Engineer: The target is a class I SAM-dependent RNA methyltransferase from Terriglobia: MVEGLVEEVVGEMAGETALDLYAGVGLFSLPLAKRFGKVTAVESNPSAVHDLQYNAAEHGVEVEAQRMQAEQYLGGLTAAPEVIVADPPRSGLGKNVTKHLARLKAPKLVLVSCDPATLARDLGALTAAGYGLKRMTVVDLFPQTFHVEVVAELGLG

The starting minibinder is: QNFIFEFIAKNGKLPPPYDELAKELFEKLREAYKKAKSIEEFLEAFAKILEDYQKALEELKKKQ

This is the structural model for those sequences.
């Protein structure tokens, strides 16, 4: 079932640079690394970063792990990757991350959320900042989780 | 609306009463998508509809 969510998030995307902004143990980073020349994974939890690096080695893929908070990493970033994938905590992206995403103007953002109200708020902030919602997919993961996940794809303009 | 909206059920066929609940969710979301005059209006309806669906689903789970 998690494989189905990965398919909707990563899909057939391909390119040179991708950023996994709340990487966890690499659920999205690893499949992205098979399709993008350089994948950076940002995660603040040390044990999650350790597991991510172990998983990347196990699967023979390269992922540049950055043990940082998302807003710290984005604050130091001057060039946008081609794709940013974000599966934030239930509290969402927050104001500072949203500001940095607006500044960076990545041509593609993919947001994953299980919290409709928080997602709506984050999408509102991003669209107000010039991103355009291109696609929204509701993924029903019944019976494994009894929850839906929402995948939102945004572009510029 | 200037974006693509999709609903994907990864579990194939759903047994009653879950099949009816999923149909209702899809129909409400489609109606909201057609009816909304702005992204803000759609997102407000979307959040409400999904919150109601999640609560109904949890209630059905408790009965199983």
């Amino acid at each position: 079932m998690v494989e189905g969510l990965v398919e909707e998030v990563v899909g057939e995307m391909a390119g040179e640079t991708a950023l996994d902004l709340y990487a966890g143990v690499g659920l999205f980073s690893l499949p992205l690394a098979k399709r993008f020349g350089k994948v950076t994974a940002v995660e603040s939890n040390p044990s999650a970063v350790h597991d991510l690096q172990y998983n990347a080695a196990e699967h023979g893929v390269e992922v540049e792990a950055q043990r940082m908070q998302a807003e710290q990493y984005l604050g130091g970033l001057t060039a946008a990757p081609e794709v940013i994938v974000a599966d934030p905590p239930r509290s969402g992206l927050g104001k500072n991350v949203t500001k940095h995403l607006a500044r960076l103007k990545a041509p593609k953002l993919v947001l994953v959320s299980c919290d409709p109200a928080t997602l709506a708020r984050d999408l509102g902030a991003l669209t107000a900042a010039g991103y355009g919602l291109k696609r929204m997919t509701v993924v029903d993961l019944f019976p494994q989780t009894f929850h839906v996940e929402v995948v939102a794809e945004l572009g510029l303009g | 609306q200037n974006f693509i909206f999709e609903f994907i059920a990864k579990n194939g066929k759903l047994p009653p009463p879950y099949d009816e609940l999923a149909k209702e969710l899809f129909e409400k979301l489609r109606e909201a998508y057609k009816k909304a005059k702005s992204i803000e209006e759609f997102l407000e309806a979307f959040a409400k509809i999904l919150e109601d669906y999640q609560k109904a689903l949890e209630e059905l789970k408790k009965k199983q």

Analyst: None of these binders has been made or tested, so all structures and outcomes are predictions.

Engineer: The first trial is E6→R + I8→M, in the binder's strand. E6 forms a salt bridge with target R135 but lies near target E8, while I8 touches target E8 and T137. What happens?

Analyst: The ranking holds steady, so the starting design remains the parent. R6 pairs with target E8 but now sits near R135, plausibly trading one charge conflict for another. M8 reaches target G4 and V139, while binder K10 loses its bridge to E8.

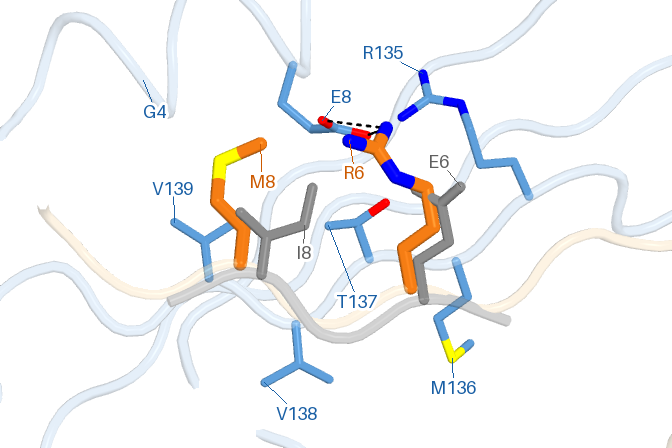
E6→R + I8→M near target E8 and R135, with old side chains gray, new ones orange and target residues blue. The close-ups each come from a single predicted structure, whose polar contacts are dashed; the description keeps to bonds found in a majority of the models.

Engineer: What about K10→Q + E58→Y? K10 bridges to target E7 and E8; E58 has no lasting contact.

Analyst: Affinity is expected to stay similar, and neither mutation is kept. Q10 gives up the bridges but touches target M1 and L141, which may compensate. Y58 finds no partner.

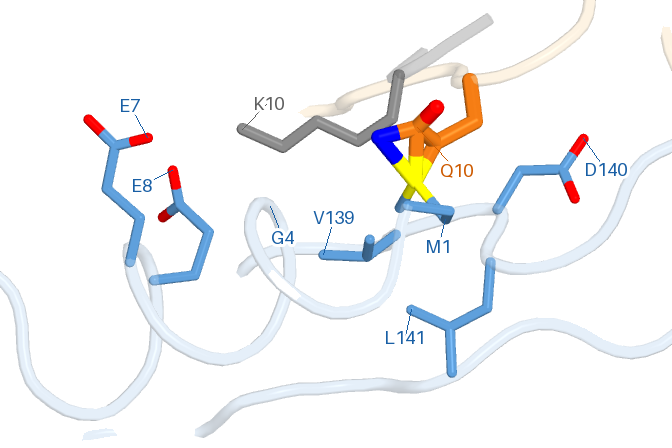
K10→Q with target M1, E7, E8 and L141.

Engineer: And N2→H + E6→D? N2 grazes target L133, and E6 has its bridge to R135.

Analyst: This ties with the parent, which stays. H2 makes no stable contact. The shorter D6 loses both the bridge and the repulsion from target E8, perhaps an even exchange, and its backbone pairs with target K134 and M136 instead of M136 and V138.

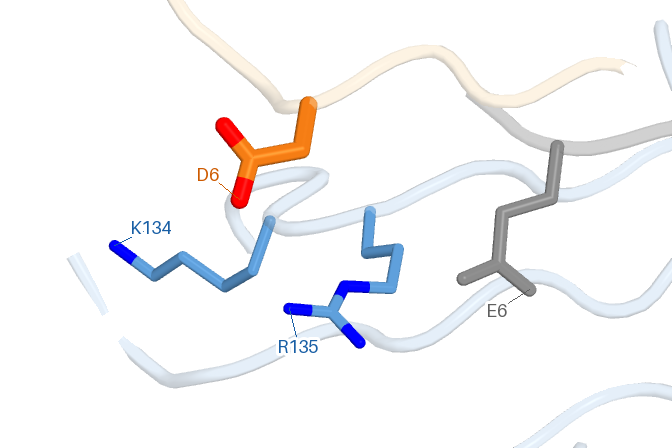
E6→D near target K134 and R135, with the old binder superimposed on the new pose.

Engineer: Next is I8→R + K61→A. I8 lies against target E8 and T137, and K61, on the binder's second helix, against F146.

Analyst: No real change is predicted, so the parent stands. R8 bridges to target E7 and E8, and A61 still touches F146. The contacts don't explain why the added bridges bring no gain.

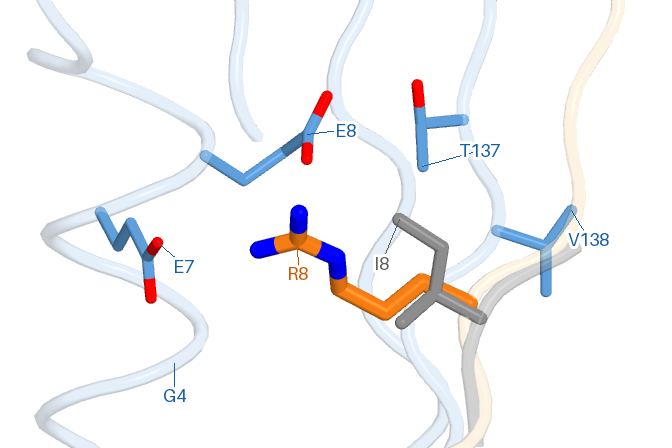
I8→R with target E7, E8 and T137.

Engineer: Suppose it is I8→R + K10→R, replacing the isoleucine beside target E8 and the lysine that bridges to E7 and E8?

Analyst: That ranks better and becomes the parent. R8 takes over both bridges and packs against target G4 and V139, while R10 moves to P143. The arginines may divide the surface usefully, but K10→R alone is untested.

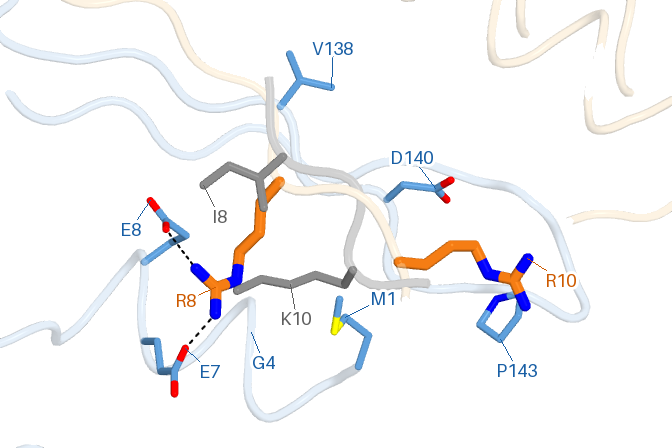
I8→R + K10→R with target G4, E7, E8 and P143.

Engineer: How about N11→L + K13→P + L50→M + L57→Q? N11 and K13 have no persistent contacts here. On the helix, L50 touches target P116 and L57 touches F146.

Analyst: The set is expected to enhance affinity, and all four carry forward. L11 rests against target D140, P13 brushes L141, and Q57 hydrogen-bonds to D140 while keeping F146. The longer, flexible M50 spans target P116, V138 and V148. The strand also settles two residues along, with binder R8 beside target R135 and R10 bridging to E7. Fuller packing may help, though no single mutation can be credited.

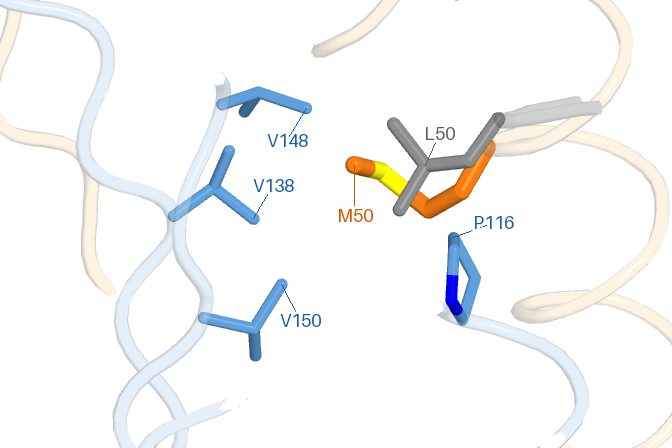
L50→M among target P116, V138, V148 and V150.

Engineer: Then I4→V + K61→L? I4 only skims target L133, and K61 lies on F146.

Analyst: The ranking is essentially unchanged, and so is the parent. V4 is just as marginal, and L61 adds target Q144. Both positions seem peripheral.

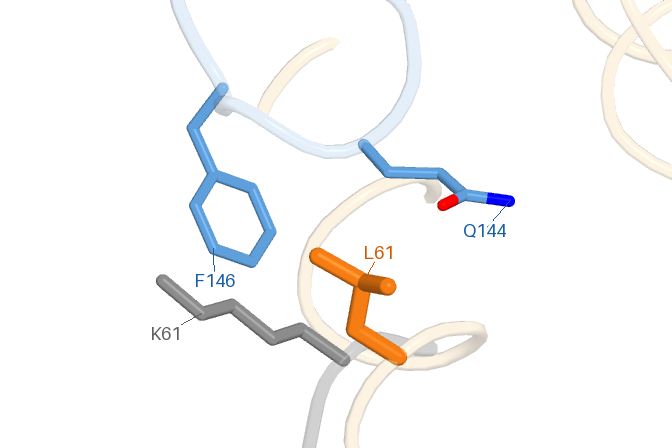
K61→L with target Q144 and F146.

Engineer: What of F42→I + L43→V in the helix? F42 sits against target M136, and L43 against A120 and L123.

Analyst: It ranks far worse and is dropped. V43 keeps both partners, but I42 no longer reaches M136. Binder F7 also loses M136, F46 loses P116, and G12 loses its backbone bond to D140. Smaller, beta-branched residues probably underfill this hydrophobic patch and suit a helix less well.

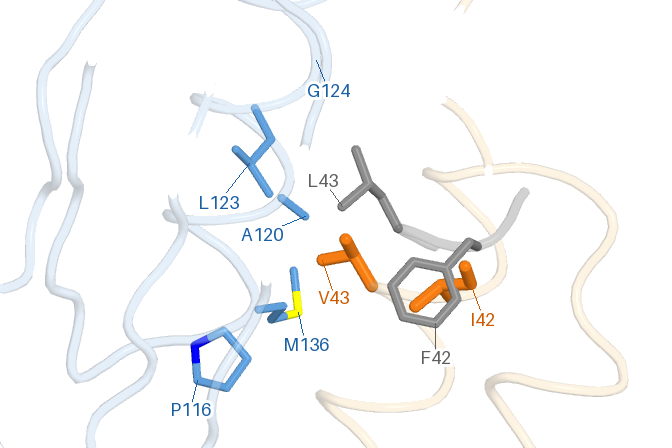
F42→I + L43→V with target A120, L123 and M136.

Engineer: Consider F5→L + L11→D + L14→V + F42→L. F5 covers target L133 through M136, while L11 touches D140, L14 touches P143 and F42 touches M136.

Analyst: These are expected to reduce affinity sharply, so the parent stays. The pose moves: L5 hardly reaches target M136, D11 merely grazes M1, and V14 and L42 lose contact. Losing two aromatic rings around M136 is a likely cause, though an acid near D140 could contribute.

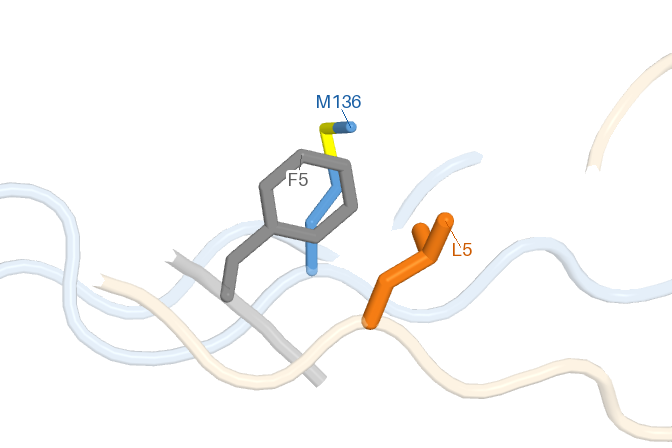
F5→L near target M136, with the old binder superimposed on the new pose.

Engineer: And L14→R + E58→H? L14, in the loop after the strand, touches target P143; E58 just brushes F146.

Analyst: This pair ranks better and makes the new parent. R14 keeps P143 and adds a salt bridge to target D140 and a hydrogen bond to its backbone. H58 packs against F146. Either could help, apparently enough to outweigh binder E51 now lying near target D115.

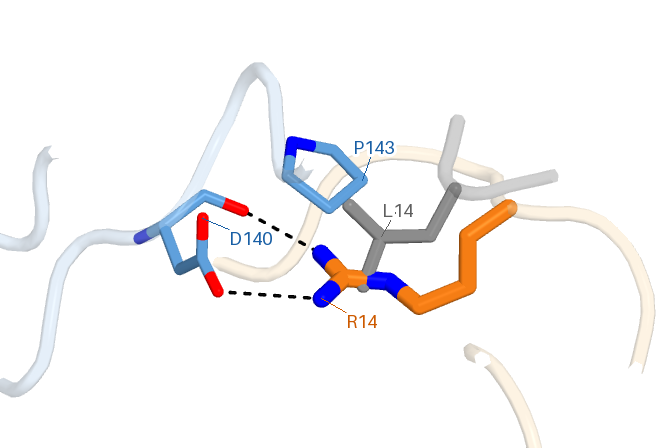
L14→R with target D140 and P143.

Engineer: What does I4→E + G12→K do? I4 grazes target L133, and G12 pairs with the backbone of D140.

Analyst: It is expected to reduce affinity and isn't kept. Binder E4 remains marginal. K12 touches target M1 and still bonds to D140, but binder R14 loses P143 and its bond to the D140 backbone. Replacing glycine may distort the loop that positions R14.

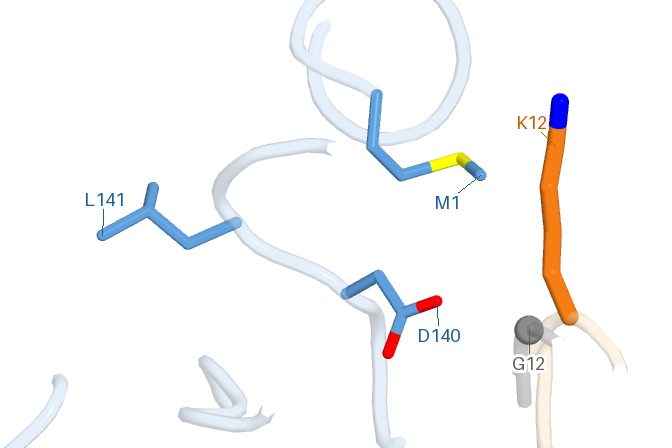
G12→K with target M1, D140 and L141.

Engineer: Now R8→Q + R14→E. R8 bridges to target E8 and touches R135 and T137; R14 holds D140 and P143.

Analyst: The design ranks much worse, leaving the parent in place. Q8 retains its backbone pairing and T137 but loses the bridge. E14 makes no lasting contact, and binder Q57 lets go of D140. Removing two positive charges and adding a negative one probably suits these target acids poorly.

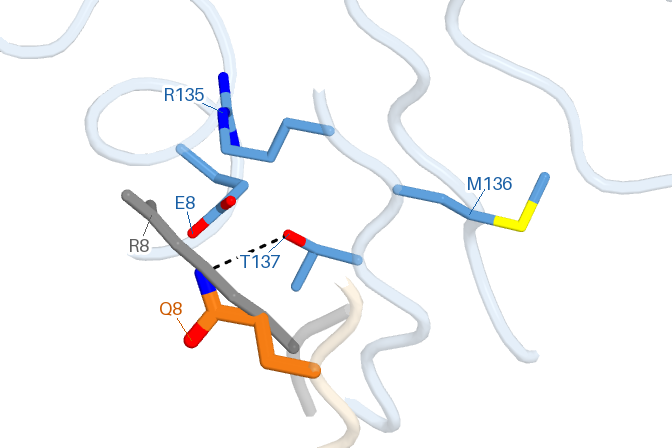
R8→Q with target E8, R135 and T137.

Engineer: How does F7→Q + E51→A fare? F7 lies across target M136 and V138, and E51 is near the like-charged D115.

Analyst: A large drop in affinity is expected, and both are discarded. A51 removes the repulsion, but Q7 scarcely touches V138, the pose shifts, and binder F5 leaves target L133 and K134. A polar amide is likely a poor match for that hydrophobic surface.

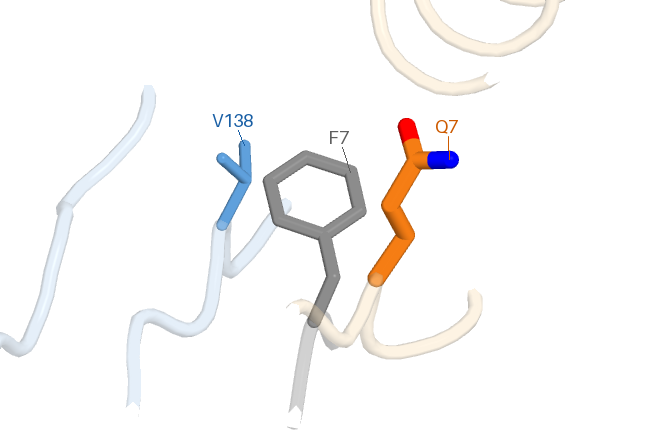
F7→Q near target V138, with the old binder superimposed on the new pose.

Engineer: And F7→L + A9→F? F7 covers target M136 and V138, while A9 lightly touches T137 and V138.

Analyst: This ranks better and becomes the parent. L7 keeps M136 while F9 covers V138, so two hydrophobic residues seem to share the old ring's job. Binder E6 also gains a bridge to target R135, and R8 a hydrogen bond to T137.

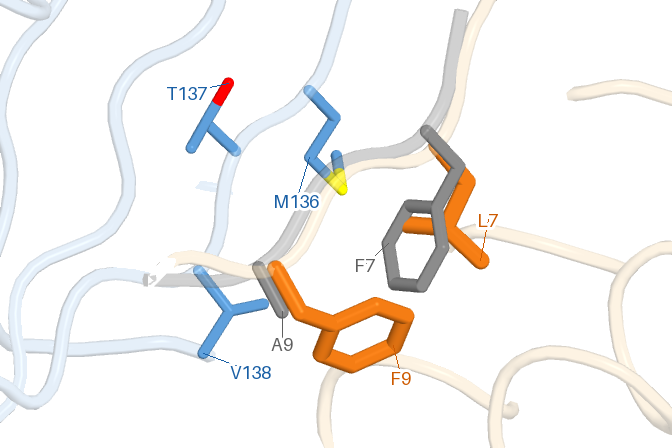
F7→L + A9→F with target M136, T137 and V138.

Engineer: What about S38→N + H58→K? S38 has no regular contact, and H58 rests on target F146.

Analyst: It ranks level with the parent, which is retained. N38 finds no partner and K58 still touches F146, suggesting that this contact needs no ring.

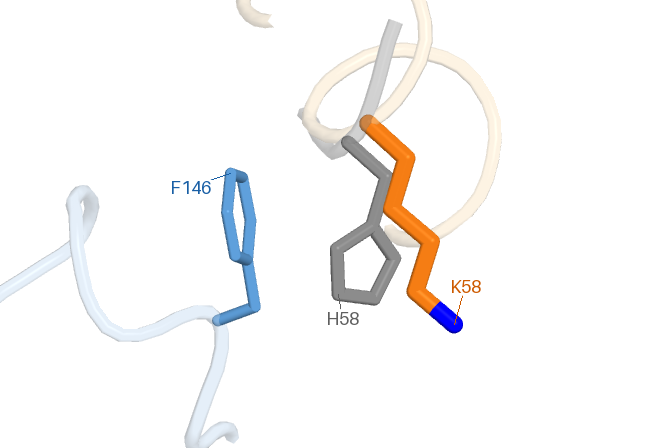
H58→K beside target F146.

Engineer: Take F5→Y + F9→L + R14→L + F46→E. F5 touches target L133, K134 and M136; F9 touches V138; R14 holds D140 and P143; and F46 sits among P116, L119, M136 and V150.

Analyst: That is expected to reduce affinity greatly and is set aside. Y5 keeps only K134, L9 still touches V138, L14 loses the D140 bonds, and E46 retains just M136. A charge in the hydrophobic pocket is a strong suspect, but the four effects can't be separated.

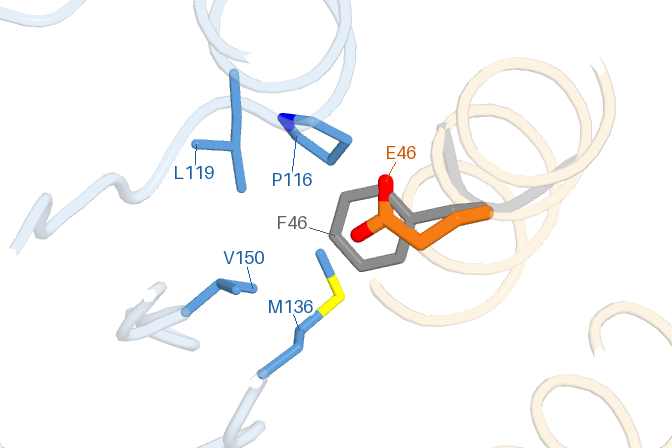
F46→E among target P116, L119, M136 and V150.

Engineer: Which design is best overall?

Analyst: The parent formed by F7→L + A9→F, which ranks far better than the start and has a confidently predicted interface: QNFIFELRFRLGPRPPPYDELAKELFEKLREAYKKAKSIEEFLEAFAKIMEDYQKAQHELKKKQ

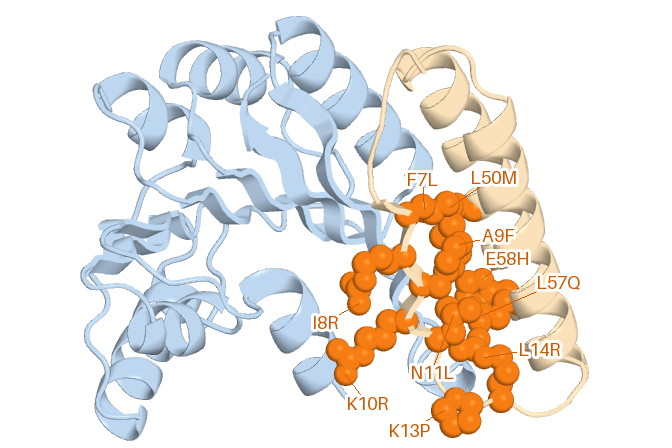
The final complex, with the target pale blue, the binder pale orange and side chains that differ from the start as orange spheres.

Engineer: So what does this target want from a binder?

Analyst: The predictions favor a strand whose backbone pairs with target K134, M136, V138 and D140, using binder positions 6, 8, 10 and 12. Beside it they favor hydrophobic side chains: binder F5, L7 and F42 on target M136, F9 and M50 on V138, L43 on A120 and L123, and F46 in the pocket lined by P116, L119 and V150.

Around that core, they favor binder arginines at 8, 10 and 14 facing target E7, E8 and D140, with glycine at 12 and hydrogen bonds from binder Y53 and Q57 to D140. Binder positions 58 and 61 appear tolerant.

Judging from combined mutations, the changes to avoid are smaller residues at binder 5 and 42, polar or charged ones at 7 and 46, and acids near target D140.